An acidic surface broken up by small hydrophobic patches poses a mixed chemical problem. A binder has to cover the greasy parts while leaving the nearby carboxylates either in water or with a suitable partner. The site here is such a surface, on a DUF5666 domain-containing protein from a Gammaproteobacteria bacterium, and the binder was a 72-residue minibinder.

Target sequence, possibly a single domain of the protein: MECLPRPILTFIGIAALGVATDTSAHHSVAGQYDPSNPVTVEGTIVEVLMRNPHSRIHLDITDDAGDTQTWTLEMDDVEDMAEQGVTSETLLVGDEIVVLGFPARDGSRLLHIESFQRPSDGLEYEDD

Starting binder: QRRRQVSRAEMKARSRGLLERVMADPRGRRAFAAFAREMERRNGRPFVFDRLSPEDDYEQRRAMGRILRRLQ

The two are predicted to dock like this:
């Protein structure tokens, strides 16, 4: 059924199908993560994995009851991060950051980055 | 207070702040107009900045961020 352009026109026009054919990278993000549910998360970095095509930051987040959970923050690729000064030499285990992000739709402890700030020195990152 | 919901108003304010920066430069205005035309083509309806779904609003913030980086 990969008849492009199949008559998706029946209800929503040419580009209404949530298929990957015309999907930019940010469509993939909205498929896995929920932009309608943005959250701010404060956490301590416990691991930084600089990888292509996506880097990952593991954060320990402690709730008001004192329970700590590890969340995974999905970032952009290494070069995009470096353009904003974020590298394995500038973002370190033990750093505290405040993250604006979107949780995974499936309820797992995953976030997709929108922006973060490190309050200690004001380092900032914005997803692009 | 480790995890907090972010309001729709706050996300819209973020998008408006980016738009103001983009629209301040003629190159930014041209690039955003091209993005808006493409979004109209994909959605089959006129682009209205304040009436986007959360998913499309996310897409426009990404587009505006890329535009601003190219202007630097």
């Amino acid at each position: 059924m990969e008849c492009l352009p199949r008559p998706i026109l029946t209800f929503i026009g040419i580009a209404a199908l949530g298929v990957a054919t015309d999907t930019s990278a940010h469509h993939s993000v909205a498929g896995q993560y929920d932009p309608s549910n943005p959250v701010t998360v404060e956490g301590t970095i416990v691991e930084v994995l600089m990888r292509n095509p996506h880097s990952r930051i593991h954060l320990d987040i402690t709730d008001d009851a004192g329970d700590t959970q590890t969340w995974t923050l999905e970032m952009d690729d290494v070069e995009d991060m470096a353009e904003q000064g974020v590298t394995s030499e500038t973002l370190l285990v033990g750093d505290e950051i405040v993250v604006l992000g979107f949780p995974a739709r499936d309820g797992s402890r995953l976030l997709h980055i929108e922006s973060f700030q490190r309050p200690s020195d004001g380092l900032e990152y914005e997803d692009d | 207070q480790r995890r907090r919901q972010v309001s729709r108003a706050e996300m819209k304010a973020r998008s408006r702040g980016l738009l103001e920066r983009v629209m301040a430069d003629p190159r930014g205005r041209r690039a955003f107009a091209a993005f808006a035309r493409e979004m109209e083509r994909r959605n089959g309806r006129p682009f209205v900045f304040d009436r986007l779904s959360p998913e499309d609003d996310y897409e426009q913030r990404r587009a505006m961020g890329r535009i601003l980086r190219r202007l630097q």

Every structure and binding effect described here was computed, not measured.

At the start, a short stretch near the binder's N-terminus ran alongside target residues P38 to E42, joined to them by backbone hydrogen bonds. The binder's first helix rested on target L100, and its third helix reached from target P35 and F102 to the acidic tail ending in D128. A script chose the changes, applying each variant's set to the best design so far.

## Variant 1: R61->K

With R61->K, the modelled interface deteriorated. In the binder's third helix, R61 had formed a salt bridge with target E114. Lysine keeps the charge but is shorter and lacks arginine's broad hydrogen-bonding head, so reach or geometry may have mattered. The variant could not be placed reliably on the target and was dropped.

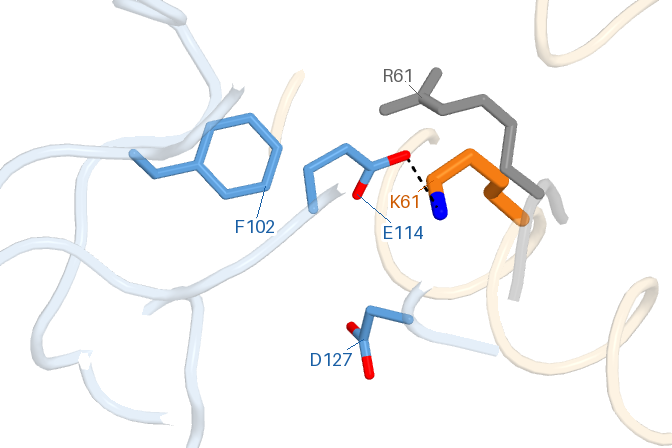
R61->K, with the old side chain in gray, the new one in orange, and target F102, E114 and D127 in blue. Throughout, dashed lines are the polar contacts of just the one model drawn; the text follows the consensus of the predictions, so the two can differ.

## Variant 2: R69->M

R69->M was expected to hurt binding and was discarded. Near the end of the third helix, R69 had lain against target Q84 and formed a salt bridge with D128. Methionine offers length without charge, so losing that pairing is a plausible cause, although the new binding arrangement was too uncertain to interpret.

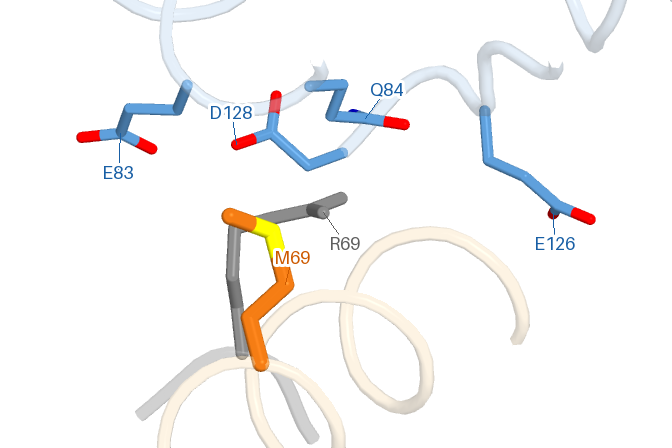
R69->M beside target E83, Q84, E126 and D128.

## Variant 3: R4->Y

The modelled interface deteriorated after R4->Y, so the starting design stayed. This strand position kept its backbone hydrogen bond to target T40, but binder R2 lost its own to target E42. A new salt bridge between binder R69 and target E83 apparently did not make up for the looser strand pairing.

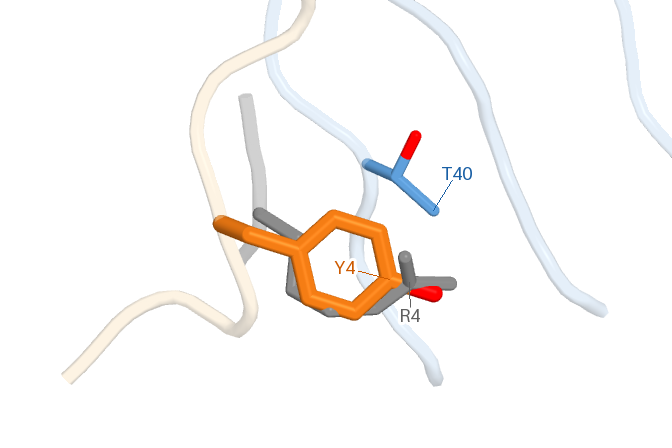
R4->Y next to target T40.

## Variant 4: G65->R

G65->R improved the modelled interface greatly. Glycine in the third helix had only grazed target D128. Arginine formed a salt bridge with target E114, lay against E126 and hydrogen-bonded to the backbone of D127, probably because a long cationic side chain could span the gap to this acidic cluster.

The binder also shifted, bringing its P54 onto target P35 and costing its R14 a salt bridge with E114. This became the best design so far.

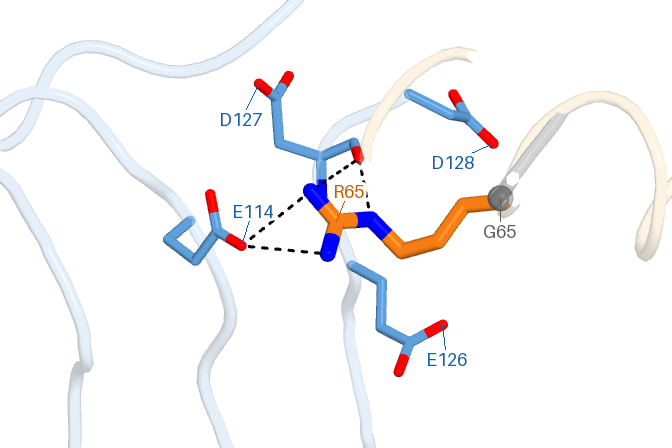
G65->R among target E114, E126, D127 and D128, with the old binder overlaid on the new pose.

## Variant 5: R27->K/L71->N

R27->K/L71->N left the modelled interface about as good as before and was not kept. Neither position, in the second and third helices respectively, held a lasting contact with the target before or after. Binder Q5 lost a hydrogen bond to the backbone of target P38 at no evident cost.

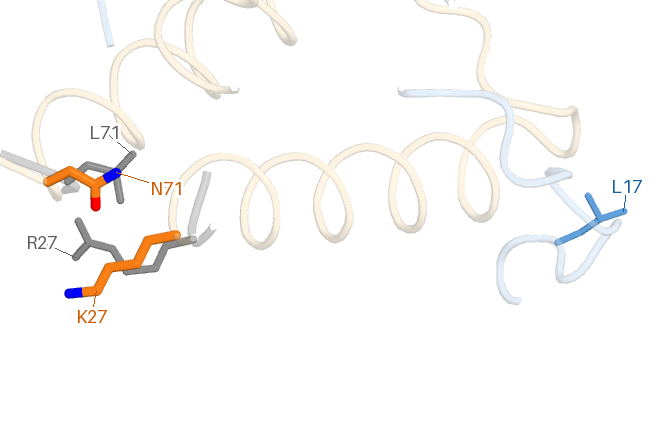
R27->K and L71->N, shown with target L17.

## Variant 6: R3->Q/R51->E

R3->Q/R51->E was expected neither to help nor to hurt, and was set aside. In the strand, glutamine retained arginine's contact with target V41 but lost W71, while loop position 51 stayed out of the interface. The binder moved and its M11 met target E114, perhaps offsetting that loss.

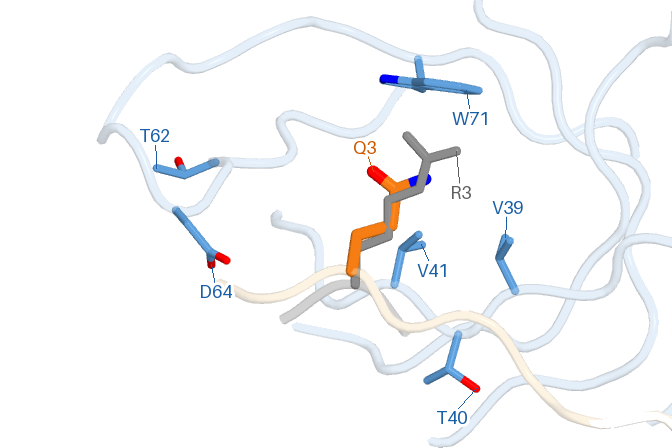
R3->Q near target V39, V41 and W71.

## Variant 7: R30->L

The modelled interface held level with R30->L, which was not adopted. The binder's placement changed, but neither arginine nor leucine at this second-helix position engaged the target consistently, so the added hydrophobic surface seemingly found nothing to cover.

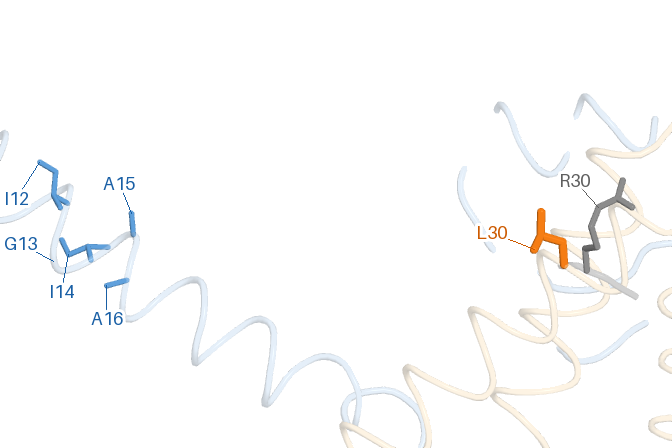
R30->L, shown with target residues I12 to A16.

## Variant 8: R4->N/D50->Q

Together, R4->N/D50->Q were expected to hurt, and both were dropped. Asparagine preserved the backbone bond to target T40, and loop position 50 had no stable contact in either form. Although binder R65 gained a salt bridge with target E126, binder R2, R3 and Q5 lost contacts with target E42, W71 and P38 respectively. That suggests a loosened strand, though neither change can be blamed alone.

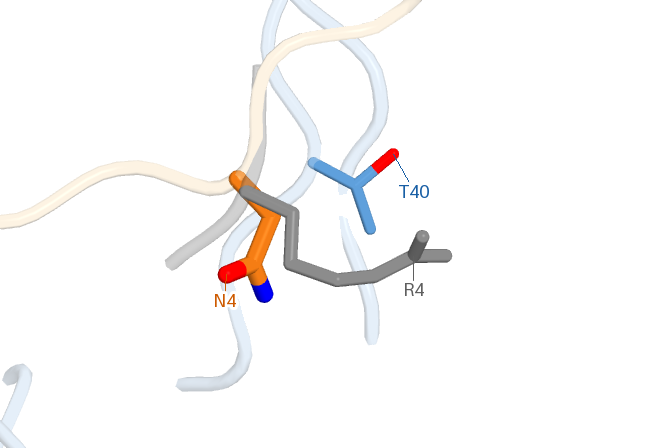
R4->N next to target T40.

## Variant 9: E55->S/R70->Y

E55->S/R70->Y, both in the third helix, made little difference to predicted binding and were not retained. Binder E55 had rested on target A30 and P35 and paired with R105, whereas serine only brushed A30 and P35. Position 70 remained unengaged, and binder R62 gained a hydrogen bond to target H26. The R105 salt bridge therefore looked dispensable.

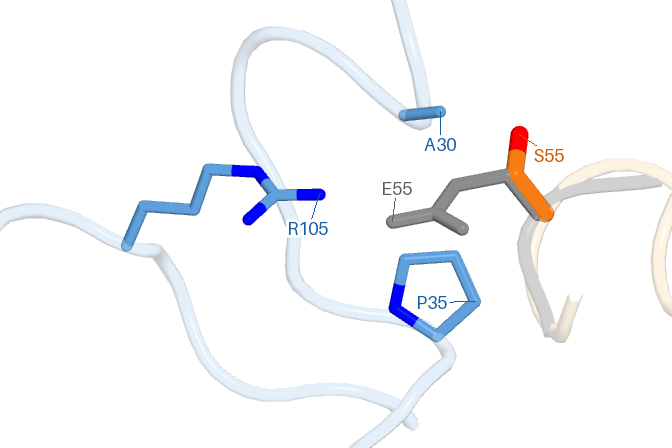
E55->S beside target A30, P35 and R105.

## Variant 10: E38->K/R66->Y

With E38->K/R66->Y, the modelled interface deteriorated sharply, and the variant was rejected. Binder R66 had leaned on target D128 and hydrogen-bonded to its backbone, while E38 in the second helix had no regular target partner. Removing an arginine from the acidic tail is the likelier cause, but the changes were not separated and no dependable binding arrangement emerged.

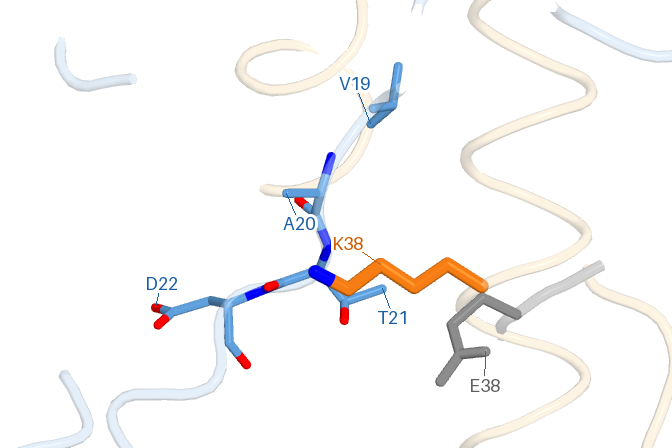
E38->K with target residues V19 to D22, the variant overlaid on the earlier design's pose.

## Variant 11: R4->F/R14->K

R4->F/R14->K was expected to hurt badly and was discarded. Phenylalanine settled against target V41 in place of the backbone bond to T40, while lysine in the first helix kept arginine's contact with target L100. As the binder shifted, its Q5 lost the bond to target P38 and its R65 paired with target E126. Disturbed strand pairing could explain the result, though K14 may have contributed.

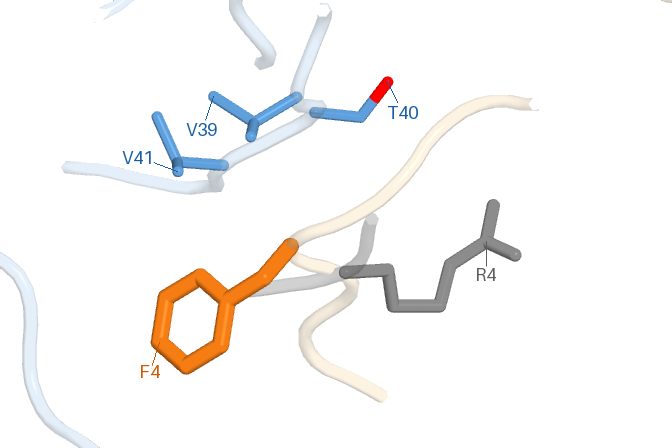
R4->F beside target V39, T40 and V41.

## Variant 12: Q5->R/E38->A

Predicted binding hardly moved with Q5->R/E38->A, so neither change was kept. In the strand, Q5 had hydrogen-bonded to target N37 and the backbone of P38. In the repositioned binder, arginine merely skimmed that region, suggesting those bonds added little. Binder position 38 still had no lasting contact.

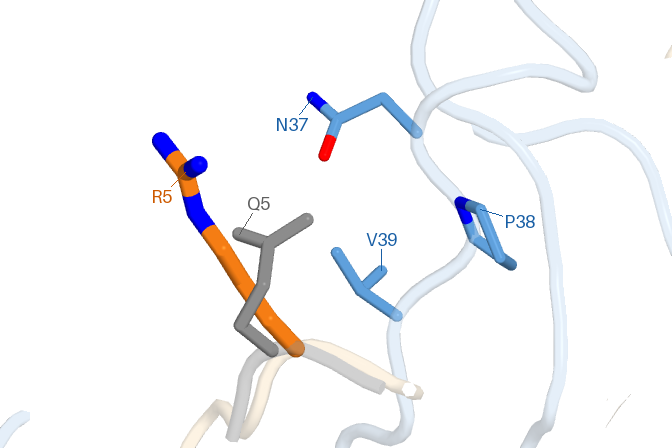
Q5->R near target N37, P38 and V39.

## Variant 13: R30->K/R61->A

The modelled interface deteriorated severely under R30->K/R61->A, and the pair was dropped. Alanine could not replace the salt bridge from R61 to target E114, and the binder shifted. Because binder position 30 stayed unengaged and had already tolerated leucine, the loss of R61 is the more plausible cause.

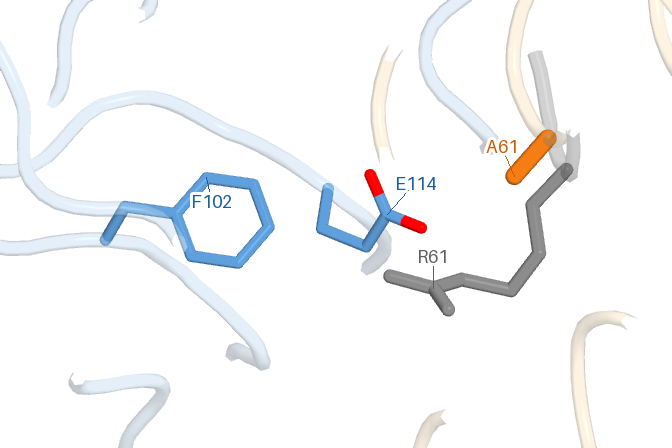
R61->A beside target F102 and E114.

## Variant 14: A33->V/R61->E

A33->V/R61->E was expected to hurt greatly and was rejected. A33 in the second helix had made no consistent target contact, whereas glutamate at 61 put a negative charge where arginine had paired with target E114. Repulsion is a reasonable inference, but the variant's placement was too uncertain to show it.

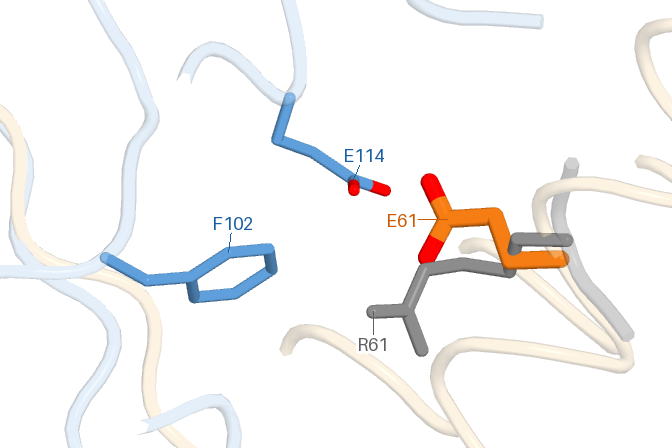
R61->E with target F102 and E114, the variant overlaid on the earlier design's pose.

## Variant 15: R3->I/Y58->M

With R3->I/Y58->M, the modelled interface improved. Isoleucine kept the strand's contacts with target V41 and W71 and added V39. Branched and nonpolar, it suits both a strand and this hydrophobic patch. In the third helix, methionine covered target V29, P35 and F102 as tyrosine had, without the hydrogen bond to D127.

The binder shifted: its E59 reached target H26, its E55 let go of target P35 and R105, and its Q5 lost the bond to target P38. Better hydrophobic fit may have outweighed the polar losses, but neither change was tested alone. Both joined R65 in the best design so far.

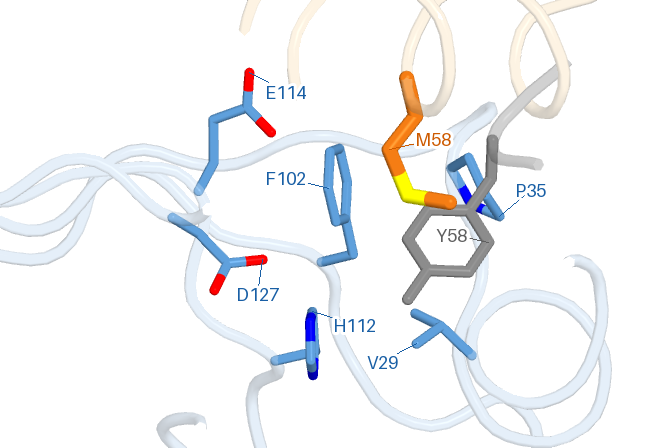
Y58->M among target V29, P35, F102 and D127.

## Variant 16: Q1->P/R62->K

Q1->P/R62->K was predicted to be roughly neutral and was not carried forward. Proline gave up a glancing contact with target D64. In the third helix, lysine preserved arginine's salt bridge to target D127 and contact with D128, adding a hydrogen bond to H112. The binder moved, and its E59 left target H26.

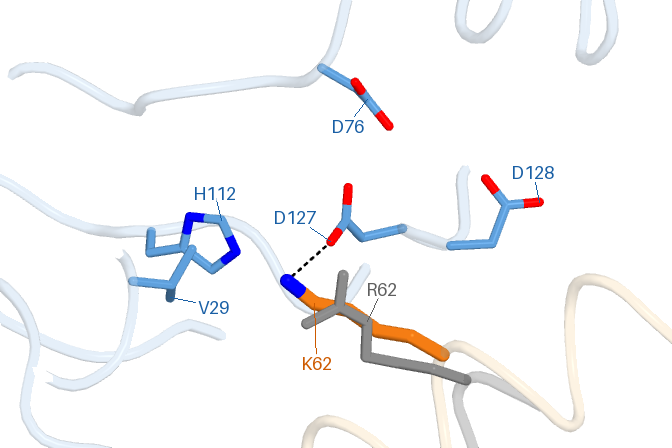
R62->K near target H112, D127 and D128.

## Variant 17: R4->E/R62->K

The modelled interface neither improved nor deteriorated appreciably with R4->E/R62->K, which was also set aside. Glutamate maintained the backbone bond to target T40, and lysine again engaged target H112, D127 and D128, while a shift took binder R2 out of its packing against target T62. Either positive side chain seemed adequate at 62.

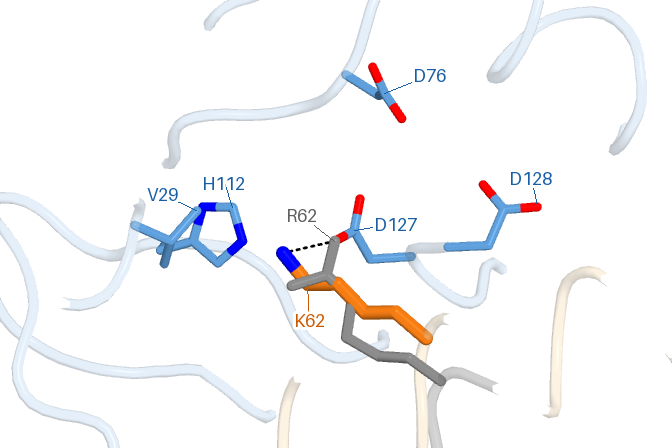
R62->K in this variant, with target V29, D76, H112, D127 and D128.

## Variant 18: R4->E

On its own, R4->E was expected to have little effect, and arginine stayed. The backbone bond to target T40 survived, though binder R2, E59 and R69 lost contacts with target T62, H26 and E83 respectively as the binder moved. Position 4 thus appeared not to need a positive charge. The contacts do not fully explain why glutamate was tolerated here when tyrosine, in an earlier design, was not.

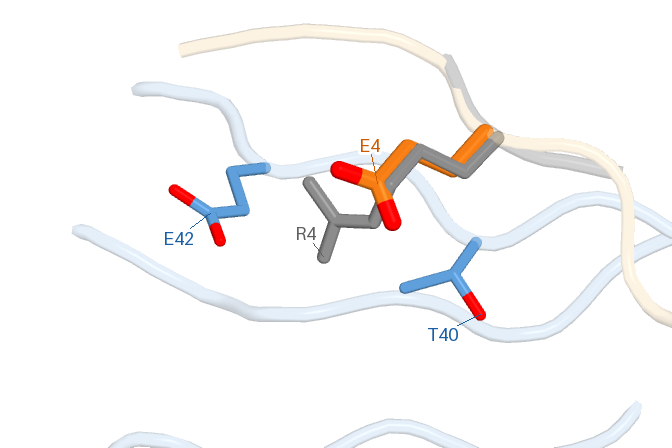
R4->E beside target T40 and E42.

## Variant 19: R42->Q/E59->M

R42->Q/E59->M left predicted binding essentially unchanged and was not adopted. As the binder shifted, position 42 in its second helix traded faint contact with target T23 and H27 for faint contact with H26. Methionine at 59 rested on H26 as glutamate had, with no new partner.

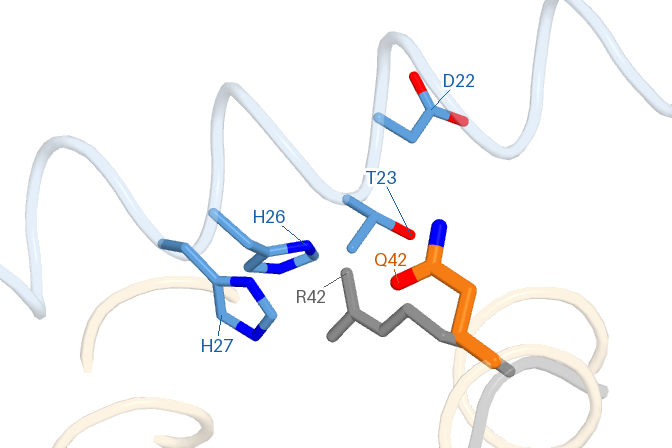
R42->Q near target D22, T23, H26 and H27.

## The final design

The best design overall was variant 15, carrying R3->I/Y58->M/G65->R. Its modelled interface was greatly improved over the start and was predicted with confidence.

Final sequence: QRIRQVSRAEMKARSRGLLERVMADPRGRRAFAAFAREMERRNGRPFVFDRLSPEDDMEQRRAMRRILRRLQ

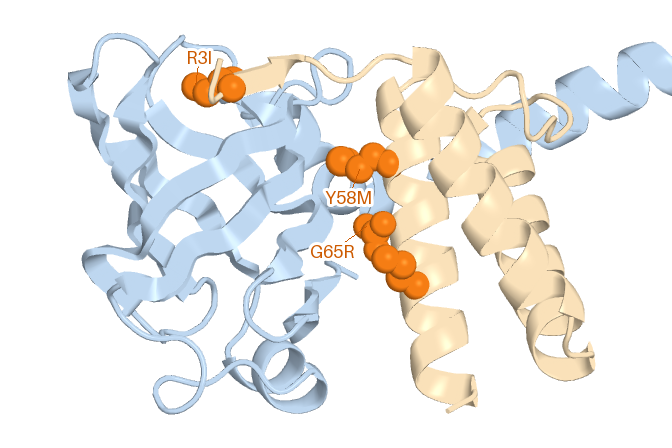
The whole final complex, with the target in pale blue, the binder in pale orange and the side chains that differ from the start as orange spheres.

## What this target wants from a binder

The predictions favor a row of positive side chains along the third helix, facing the target's acidic residues. Arginine at binder position 65, reaching target E114, E126 and D127, gave the clearest gain. Position 61 also favored arginine against E114, where even lysine fell short, while 62 accepted either against D127. Arginines at 66 and 69 held target D128, and variants that replaced them fared worse.

The predictions also favor nonpolar cover for the hydrophobic patches: isoleucine at binder position 3 against target V39, V41 and W71, together with methionine at 58 against V29, P35 and F102. Binder V6 and M11 covered target P38 and L100 but were never varied. Backbone hydrogen bonds from binder positions 2, 4 and 6 aligned the strand, so these look worth preserving.

Changes confined to positions outside the interface brought no predicted benefit. The things to avoid are neutral or acidic replacements in the arginine row, and aromatic residues or possibly asparagine at position 4, where the variants lost backbone pairing with the target.